# Mutating a nanobody against a bacterial Imm27 family immunity protein

The target, an Imm27 family immunity protein: MNIQPDEASIVGTWILQEGKIVSDTACKRIESLVQSELVFVARGKSGWEVLYVDVNDGRYWEQTFPHSEMHGGGPPMLQVIELKDAAHKYELPDR

The starting nanobody (VHH): QVQLVESGGGLVQPGRSLRLSCAASGYISSFAYMAWYRQAPGKQRELVASILPYDIIYYADSVKGRFTISRDNGKNTVYLQMNSLKPEDTAVYYCNVNGPKYWGQGTQVTVSS

Here is the predicted structure of the unmutated complex.
């Protein structure tokens, strides 16, 4: 499902189902989006953060792992970021 | 900060061509999203073509093969070459830079016999 104009974050969660930890619908949606609507721009210094741009509306999104202390890095999160902030954080060239 | 001015619209017959230009008044990053959108009366604004970082280009299916988006880095200008125009292409065309942040005022394109 494509990103809606009023969305600014998509937060994945791992859930316990029949004794197993599985990805929720948001995690699966994030995986689909980064392979389709979102186009790779840069990777952060730590290797955990990735910057994308949305082909449909030109907003920049970063994929992060807010619970990276969990085994396996935890579930992902997508969050909108301004280009100027992304340029700083991801050390994008000025020109 | 950045002002965008579209030009090149007009009234043309089907099958003819127009070239739209979008001049920016300030610096545009090479990592900026640049796009043309259009809005016909009574319809939602729709993406026509975009240039992403690393010069990745996307076109709406309805214009693929007929329209070409390009940029001139030296002039801070984005172009839309529109060939084989159809009445369905009638709309106000808007230039967009950096996603939701910078929009032009639009230029009218009317394709009618």
């Amino acid at each position: 499902m494509n990103i809606q104009p009023d969305e600014a974050s998509i937060v994945g969660t791992w859930i316990l189902q029949e004794g197993k930890i599985v990805s929720d619908t948001a995690c699966k949606r994030i995986e689909s989006l980064v392979q389709s609507e979102l186009v790779f721009v840069a990777r952060g210094k730590s290797g955990w953060e990735v910057l994308y741009v949305d082909v449909n509306d030109g907003r920049y999104w970063e994929q992060t792992f807010p619970h990276s202390e969990m085994h396996g890095g935890g579930p992902p999160m997508l969050q909108v970021i301004e280009l100027k902030d992304a340029a700083h954080k991801y050390e994008l060239p000025d020109r | 900060q950045v002002q965008l001015v579209e030009s090149g619209g007009g009234l043309v017959q089907p099958g003819r061509s127009l070239r739209l230009s979008c001049a920016a008044s300030g610096y545009i990053s090479s990592f900026a999203y640049m796009a043309w959108y259009r809005q016909a009366p009574g319809k939602q604004r729709e993406l026509v073509a975009s240039i992403l970082p690393y010069d990745i280009i996307y076109y709406a299916d309805s214009v693929k093969g007929r329209f070409t988006i390009s940029r001139d880095n030296g002039k801070n200008t984005v172009y839309l070459q529109m060939n084989s125009l159809k009445p369905e292409d009638t709309a106000v065309y808007y230039c967009n830079v950096n996603g939701p942040k910078y929009w032009g005022q639009g230029t009218q394109v009317t394709v009618s016999s």

The site on the target combined a hydrophobic patch (Val39, Phe40, Val41, Val53 and Val55), a turn and strand running from Asn56 to Tyr60, the helical residue Leu83, and the tail from Leu92 to Arg95. The nanobody's CDR2 loop covered the valines, CDR1 stretched from the turn to the tail, and CDR3 lay against Arg59 and Leu83. Numbering is sequential along each chain and follows no antibody scheme.

All structures and effects described here were predicted by a model, so real binding may differ. Each variant was built on and compared with the template, the best design up to that point.

## CDR1 and CDR2 over the valine patch

The first variant, Tyr33Asp in CDR1, had a strongly negative predicted effect. The binder's Tyr33 had rested against target Val53, Val55, Asp57 and Gly58, with hydrogen bonds from its hydroxyl to the Val55 backbone and from its own backbone to target Tyr60. The variant could not be placed reliably on the target. Aspartate is probably too short to fill that space, and it would bring a negative charge close to target Asp57.

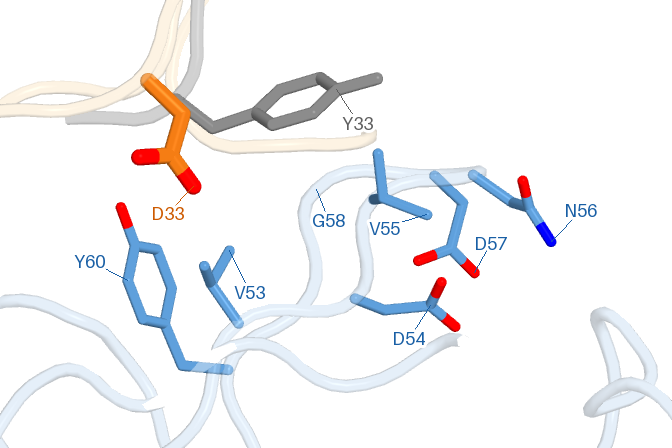
Tyr33Asp laid onto the template's pose near target Val53, Val55, Asp57 and Tyr60, with the old side chain gray, the new one orange and target residues blue. In every panel, a dashed line is a polar contact in that particular model; a bond that most other predictions lack is treated as absent in the text.

For Phe31Leu + Tyr54Gln, the prediction was also strongly negative. In CDR1, Phe31 had touched target Val41, Leu92 and Pro93, while Tyr54 in CDR2 had leaned on Val41 and hydrogen-bonded to its backbone. No dependable pose emerged. Removing both rings presumably left hydrophobic surface uncovered, though their shares of the loss could not be separated.

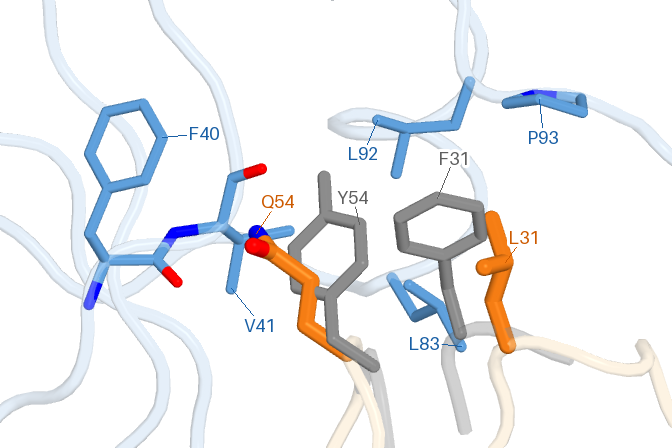
Phe31Leu + Tyr54Gln overlaid on the template's pose, with target Phe40, Val41, Leu92 and Pro93.

Tyr27Asn + Tyr33His, both in CDR1, gave a large negative predicted effect. The binder's Tyr27 had only grazed target Asp94, so suspicion fell mainly on position 33. Histidine keeps a ring but is smaller and more polar, and it may not reach the target's Val55 backbone. The modelled complex was too uncertain to confirm this.

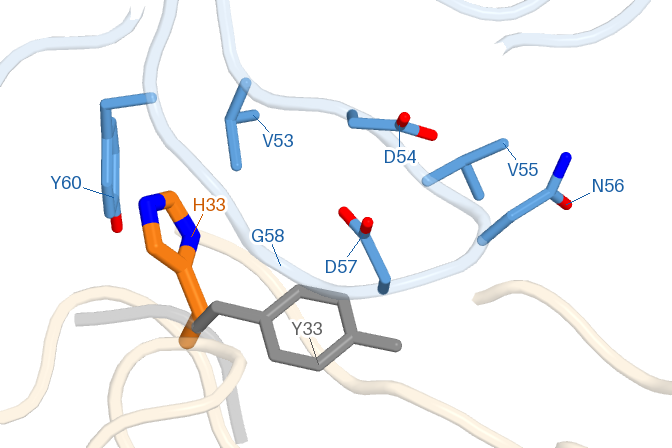
Tyr33His on the template's pose, among target Val53 to Gly58 and Tyr60.

The computed effect of Ser29Asp + Tyr54Gly was sharply negative, and the binding mode was left unresolved. Ser29 in CDR1 had made only faint contact with target Leu83 and Asp94, and an aspartate there might repel the latter. Glycine at binder position 54 removed the whole side chain that had engaged target Val41. Either mutation could have contributed.

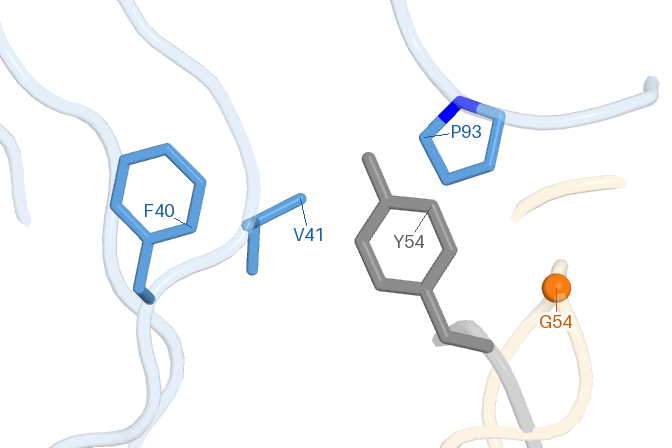
Tyr54Gly beside target Phe40, Val41 and Pro93.

Tyr58Trp in CDR2 was predicted to be negative, though less so than the preceding variants. The binder's tyrosine had lain against target Val55, and the tryptophan variant found no trustworthy placement. An aromatic ring alone was evidently not enough, perhaps because the wider indole fitted poorly beside the valine.

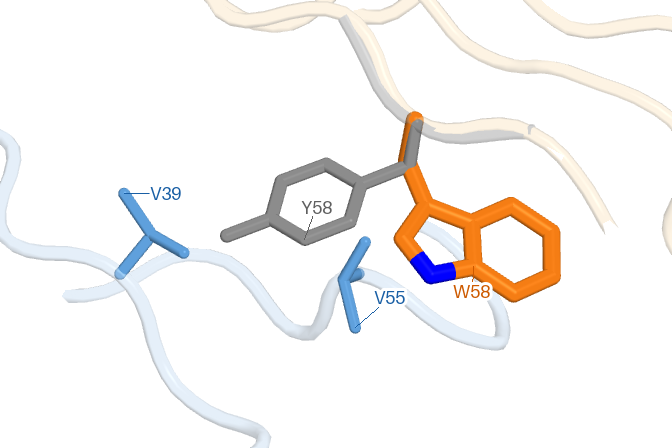
Tyr58Trp superimposed on the template's pose, next to target Val39 and Val55.

## Positions facing target Val55 and Leu83

Ser50Arg + Asn98His came out strongly negative in the prediction. Ser50 in CDR2 had just brushed target Val55, and Asn98 in CDR3 had sat against target Leu83. A long, charged arginine may be hard to accommodate where a serine had been, but without a reliable pose neither mutation could be singled out.

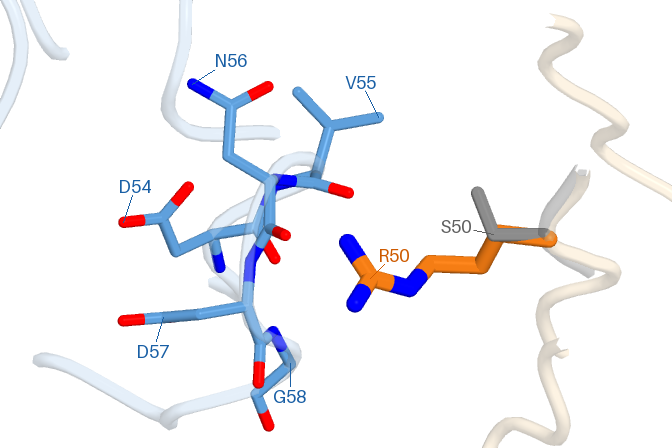
Ser50Arg laid onto the template's pose, facing target Asp54 to Gly58.

Ser50Thr + Asn98Tyr had a positive predicted effect. Threonine kept the same marginal contact with target Val55, Tyr98 settled against target Leu83, and the binder's Tyr54 gained contact with target Phe40. A tyrosine ring offers a leucine more nonpolar surface than an amide does, which was a plausible source of the gain, although this pair alone could not prove it. Both mutations were carried forward as the new template.

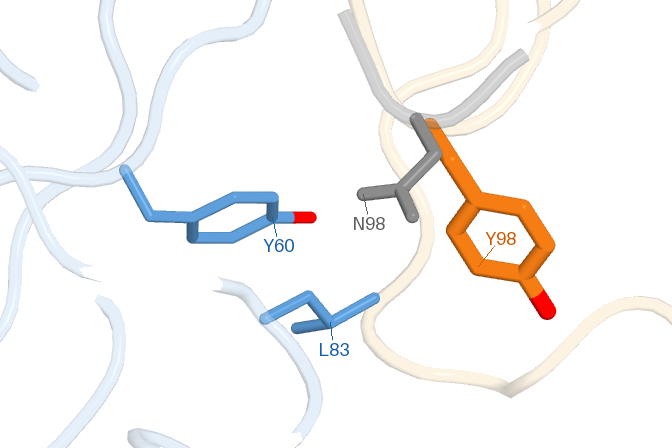
Asn98Tyr with target Tyr60 and Leu83.

## CDR1 and CDR3 around the target's tail and turn

On this template, the predicted effect of Phe31Trp + Gly99Gln was strongly negative. The binder's Phe31 had covered target Leu92 and Pro93 while its backbone hydrogen-bonded to target Tyr60. Gly99 in CDR3 had skimmed target Asp57 and Gly58. Both mutations added bulk, and the resulting complex was too poorly defined to show which was responsible.

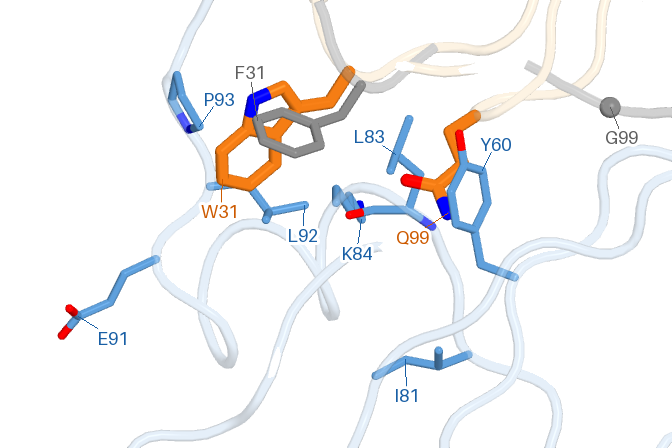
Phe31Trp + Gly99Gln overlaid on the template's pose, with target Tyr60, Leu83, Leu92 and Pro93.

The reversion Tyr98Asn, which kept Thr50, was computed to have a negative effect. Asparagine made only glancing contact with target Gly58 and Leu83, and the binder's Tyr54 lost its contact with target Phe40. This isolated Tyr98 as a contributor to the earlier gain, probably through its fuller coverage of Leu83, and it stayed in the template.

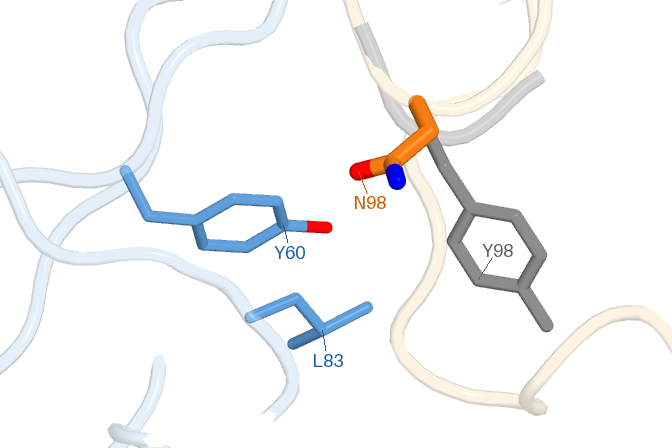
Tyr98Asn near target Tyr60 and Leu83.

Ser30Pro + Phe31Asp produced a large negative predicted effect, and the nanobody shifted on the target. Ser30 had lightly touched target Pro93 and Arg95, whereas proline made no consistent contact. Asp31 lay against target Leu83 instead of Leu92 and Pro93. The binder's Tyr33 lost target Val53 and the hydrogen bond to Tyr60, and its Tyr54 lost Phe40. New contacts with target Asn56, Val55 and Leu83 apparently did not compensate.

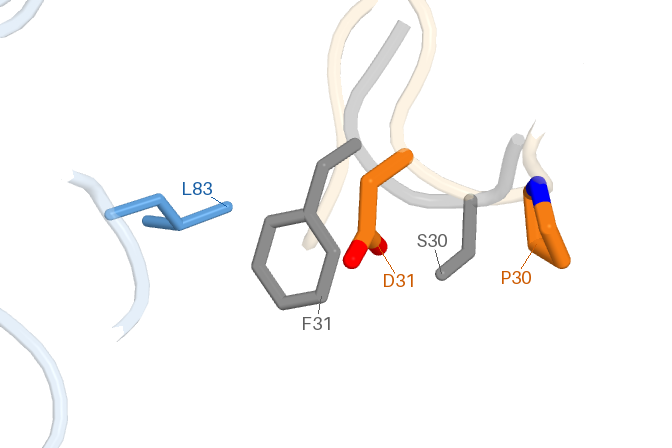
Ser30Pro + Phe31Asp near target Leu83, with the old binder laid onto the new pose.

Phe31Asp alone was strongly negative in the prediction too, so this mutation was costly even without the proline. No convincing pose was found. The likely reason was that a small carboxylate, which prefers water, cannot replace a ring against the target's nonpolar Leu92 and Pro93.

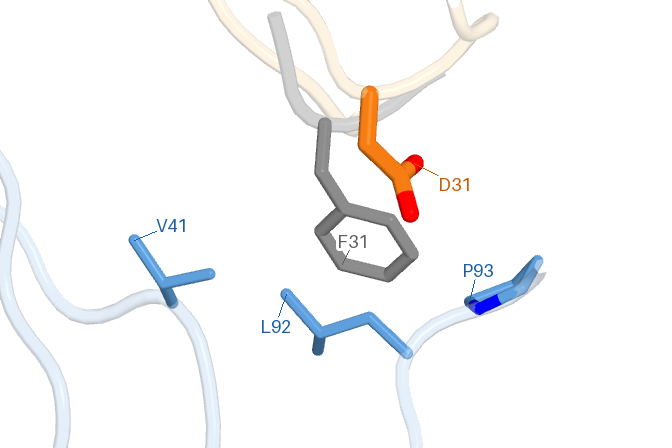
Phe31Asp on the template's pose, with target Val41, Leu92 and Pro93.

With Gly99Tyr, the modelled effect was heavily negative and the nanobody's placement became uncertain. The binder's glycine had sat close to the target's turn at Asp57 and Gly58. There may be no room for a large side chain there, or CDR3 may need glycine's backbone freedom. Either explanation would also fit the earlier variant containing Gly99Gln.

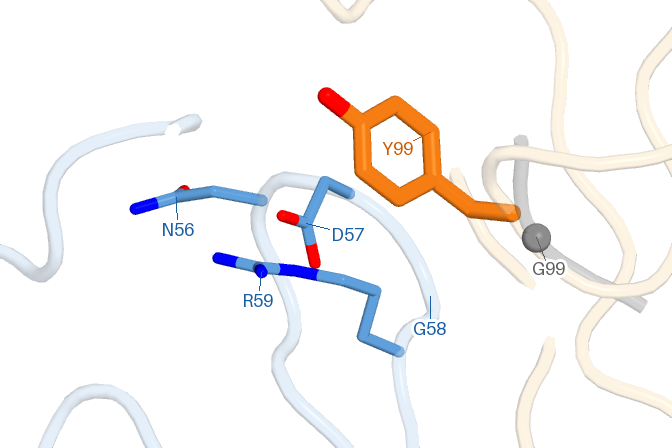
Gly99Tyr superimposed on the template's pose, beside target Asn56 to Arg59.

## The target strand at Phe40 and Val41

Tyr54Gln by itself had a strongly negative predicted effect. The binder's tyrosine had lain across target Phe40 and Val41 and hydrogen-bonded to the Val41 backbone, and no secure pose survived its replacement. Glutamine can also form hydrogen bonds, which suggested that a polar group needs the ring's reach and surface to be useful here.

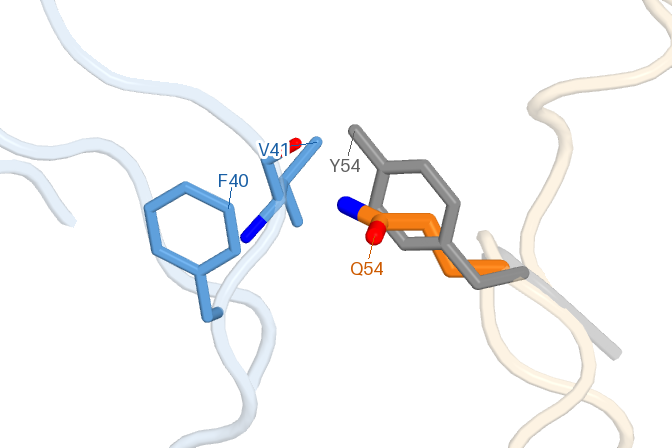
Tyr54Gln laid onto the template's pose at target Phe40 and Val41.

The prediction for Ser30Leu + Tyr54Arg was likewise strongly negative, with no well-defined complex. Leucine added bulk where the binder's Ser30 had scarcely met target Pro93 and Arg95. Arginine put a flexible, charged chain opposite target Phe40 and Val41. Given the Tyr54Gln result, losing the tyrosine might have been enough, but Leu30 was not tested separately.

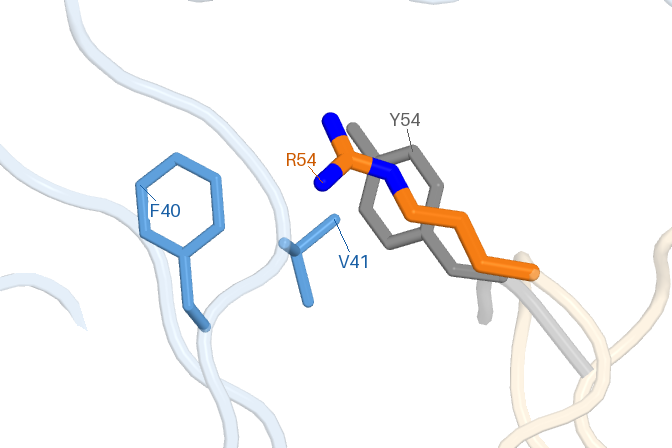
Tyr54Arg overlaid on the template's pose, with target Phe40 and Val41.

## CDR1 on either side of target Tyr60

For Phe31Trp alone, the predicted effect was positive. Tryptophan kept phenylalanine's contacts with target Leu92 and Pro93 and the backbone hydrogen bond to target Tyr60. It also pressed against Tyr60 and Leu83 and formed a hydrogen bond to the Pro93 backbone. The indole seemed to suit this hollow because it offers both a larger nonpolar face and an NH donor, which phenylalanine lacks.

Trp31 joined Thr50 and Tyr98 in the template. The result also pointed to Gly99Gln as the cause of the loss in Phe31Trp + Gly99Gln, showing how one mutation can mask the benefit of another.

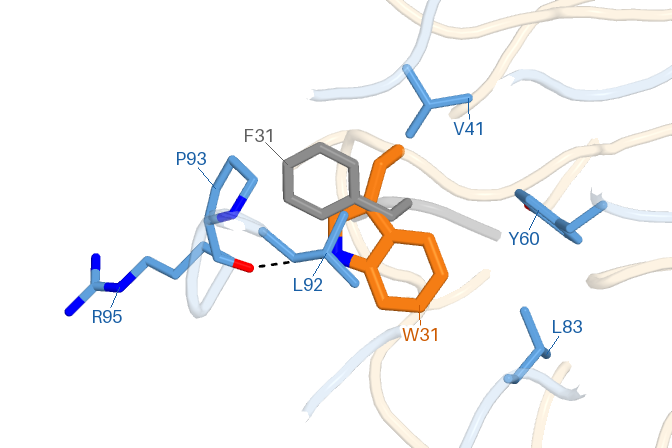
Phe31Trp among target Tyr60, Leu83, Leu92 and Pro93.

Ser29Glu + Tyr33Gln had a large negative computed effect and yielded no reliable pose. The binder's Ser29 had been at the fringe of the interface, by target Asp94 and Arg95, where a glutamate might meet either charge. Glutamine at position 33 removed the ring that had spanned target Val53, Val55, Asp57 and Gly58, which seemed the likelier cause.

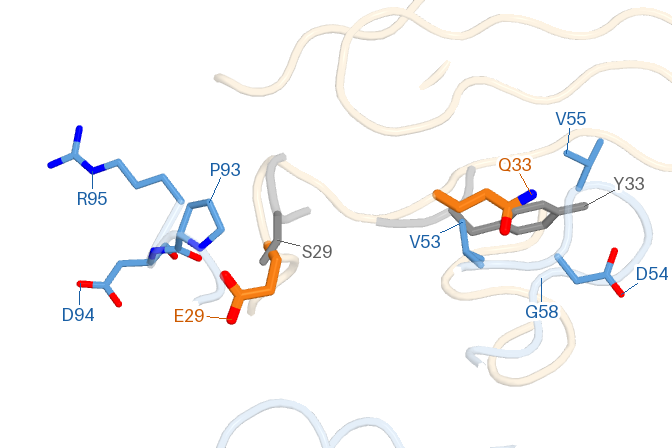
Ser29Glu + Tyr33Gln on the template's pose, with target Val53, Val55, Gly58, Asp94 and Arg95.

Tyr33Arg + Tyr58Asn was also predicted to be strongly negative. Arg33 kept most of the tyrosine's contacts and added a hydrogen bond to the backbone of target Asn56, while the binder's Lys101 gained a salt bridge with target Glu82. However, Arg33 no longer packed against target Val55, and Asn58 hardly reached it. The extra polar contacts apparently could not make up for taking both rings off this valine.

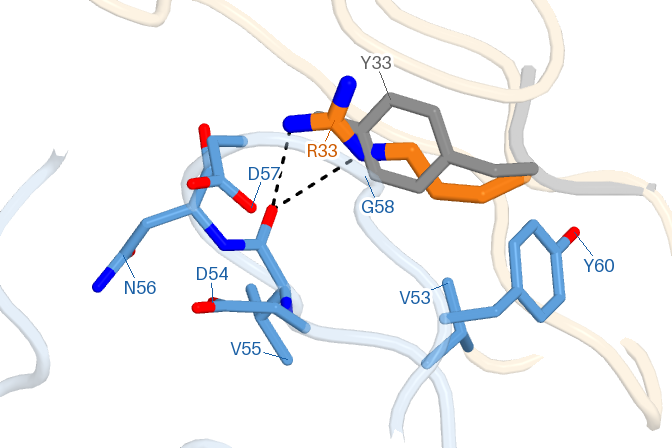
Tyr33Arg with target Val53, Val55, Asn56, Asp57 and Tyr60.

## The flanks at target Leu83 and Phe40

Tyr98Asn, now made in the Trp31 template, gave a strongly negative predicted effect, larger than before. Asparagine again only brushed target Gly58 and Leu83. Although the binder's Leu52 gained contact with target Val53, CDR1 loosened: Trp31 stopped packing against target Tyr60, Tyr27 came away from target Arg95, and Ser30 lost its backbone-to-backbone hydrogen bond to that arginine. Since Tyr98 and Trp31 both touched Leu83, the tyrosine may have helped hold CDR1 in place.

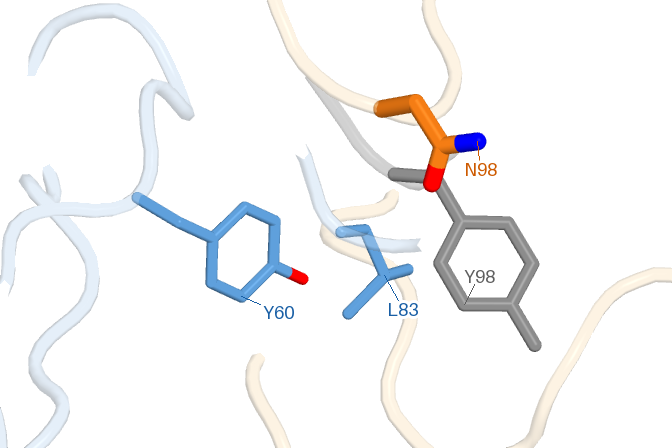
Tyr98Asn beside target Tyr60 and Leu83.

The modelled effect of Tyr54Leu was strongly negative. Leucine made only slight contact with target Phe40 and lost both the packing and the hydrogen bond at target Val41. Since glutamine had also fared poorly, the position appeared to need tyrosine's combination of a flat nonpolar ring and a polar tip.

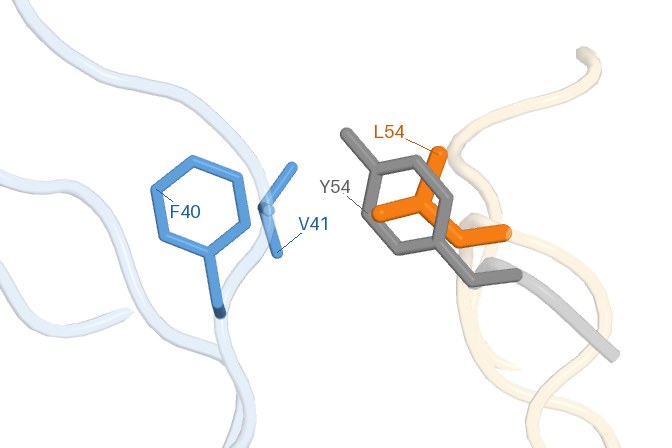
Tyr54Leu with target Phe40 and Val41.

## The interface as a whole

The best design carried Phe31Trp + Ser50Thr + Asn98Tyr. Their combined predicted effect relative to the starting nanobody was strongly positive, although the interface was modelled with only moderate confidence.

Its sequence: QVQLVESGGGLVQPGRSLRLSCAASGYISSWAYMAWYRQAPGKQRELVATILPYDIIYYADSVKGRFTISRDNGKNTVYLQMNSLKPEDTAVYYCNVYGPKYWGQGTQVTVSS

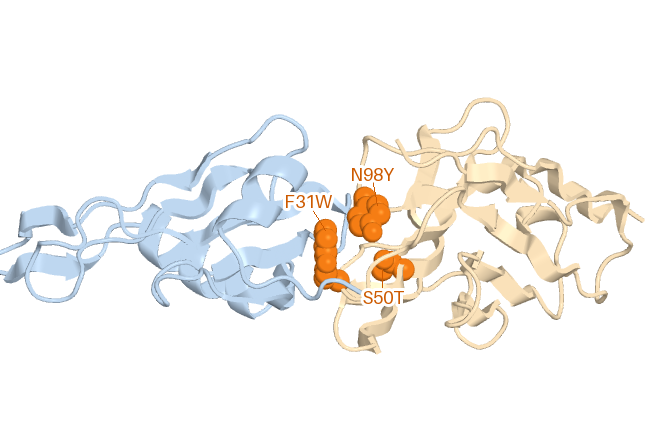
The whole final complex, with the target pale blue, the binder pale orange and the side chains of Trp31, Thr50 and Tyr98 as orange spheres.

Against this target, the predictions favored aromatic side chains that cover hydrophobic surface and, where possible, also hydrogen-bond to the target's backbone. The binder's Trp31 did both at target Pro93, its Tyr33 at Val55, and its Tyr54 at Val41. Tyrosine was also preferred at binder position 98, against target Leu83, and at position 58, against target Val55. Threonine was accepted at position 50, with no benefit of its own established. The binder's Tyr37, Leu52, Pro53 and Pro100 made supporting contacts but were never varied.

The predictions disfavored trading the binder's central rings for charged, small polar or aliphatic side chains, even in a variant that gained a hydrogen bond and a salt bridge. Added bulk helped at binder positions 31 and 98, but the models argued against tryptophan at position 58 and against a large side chain in place of Gly99.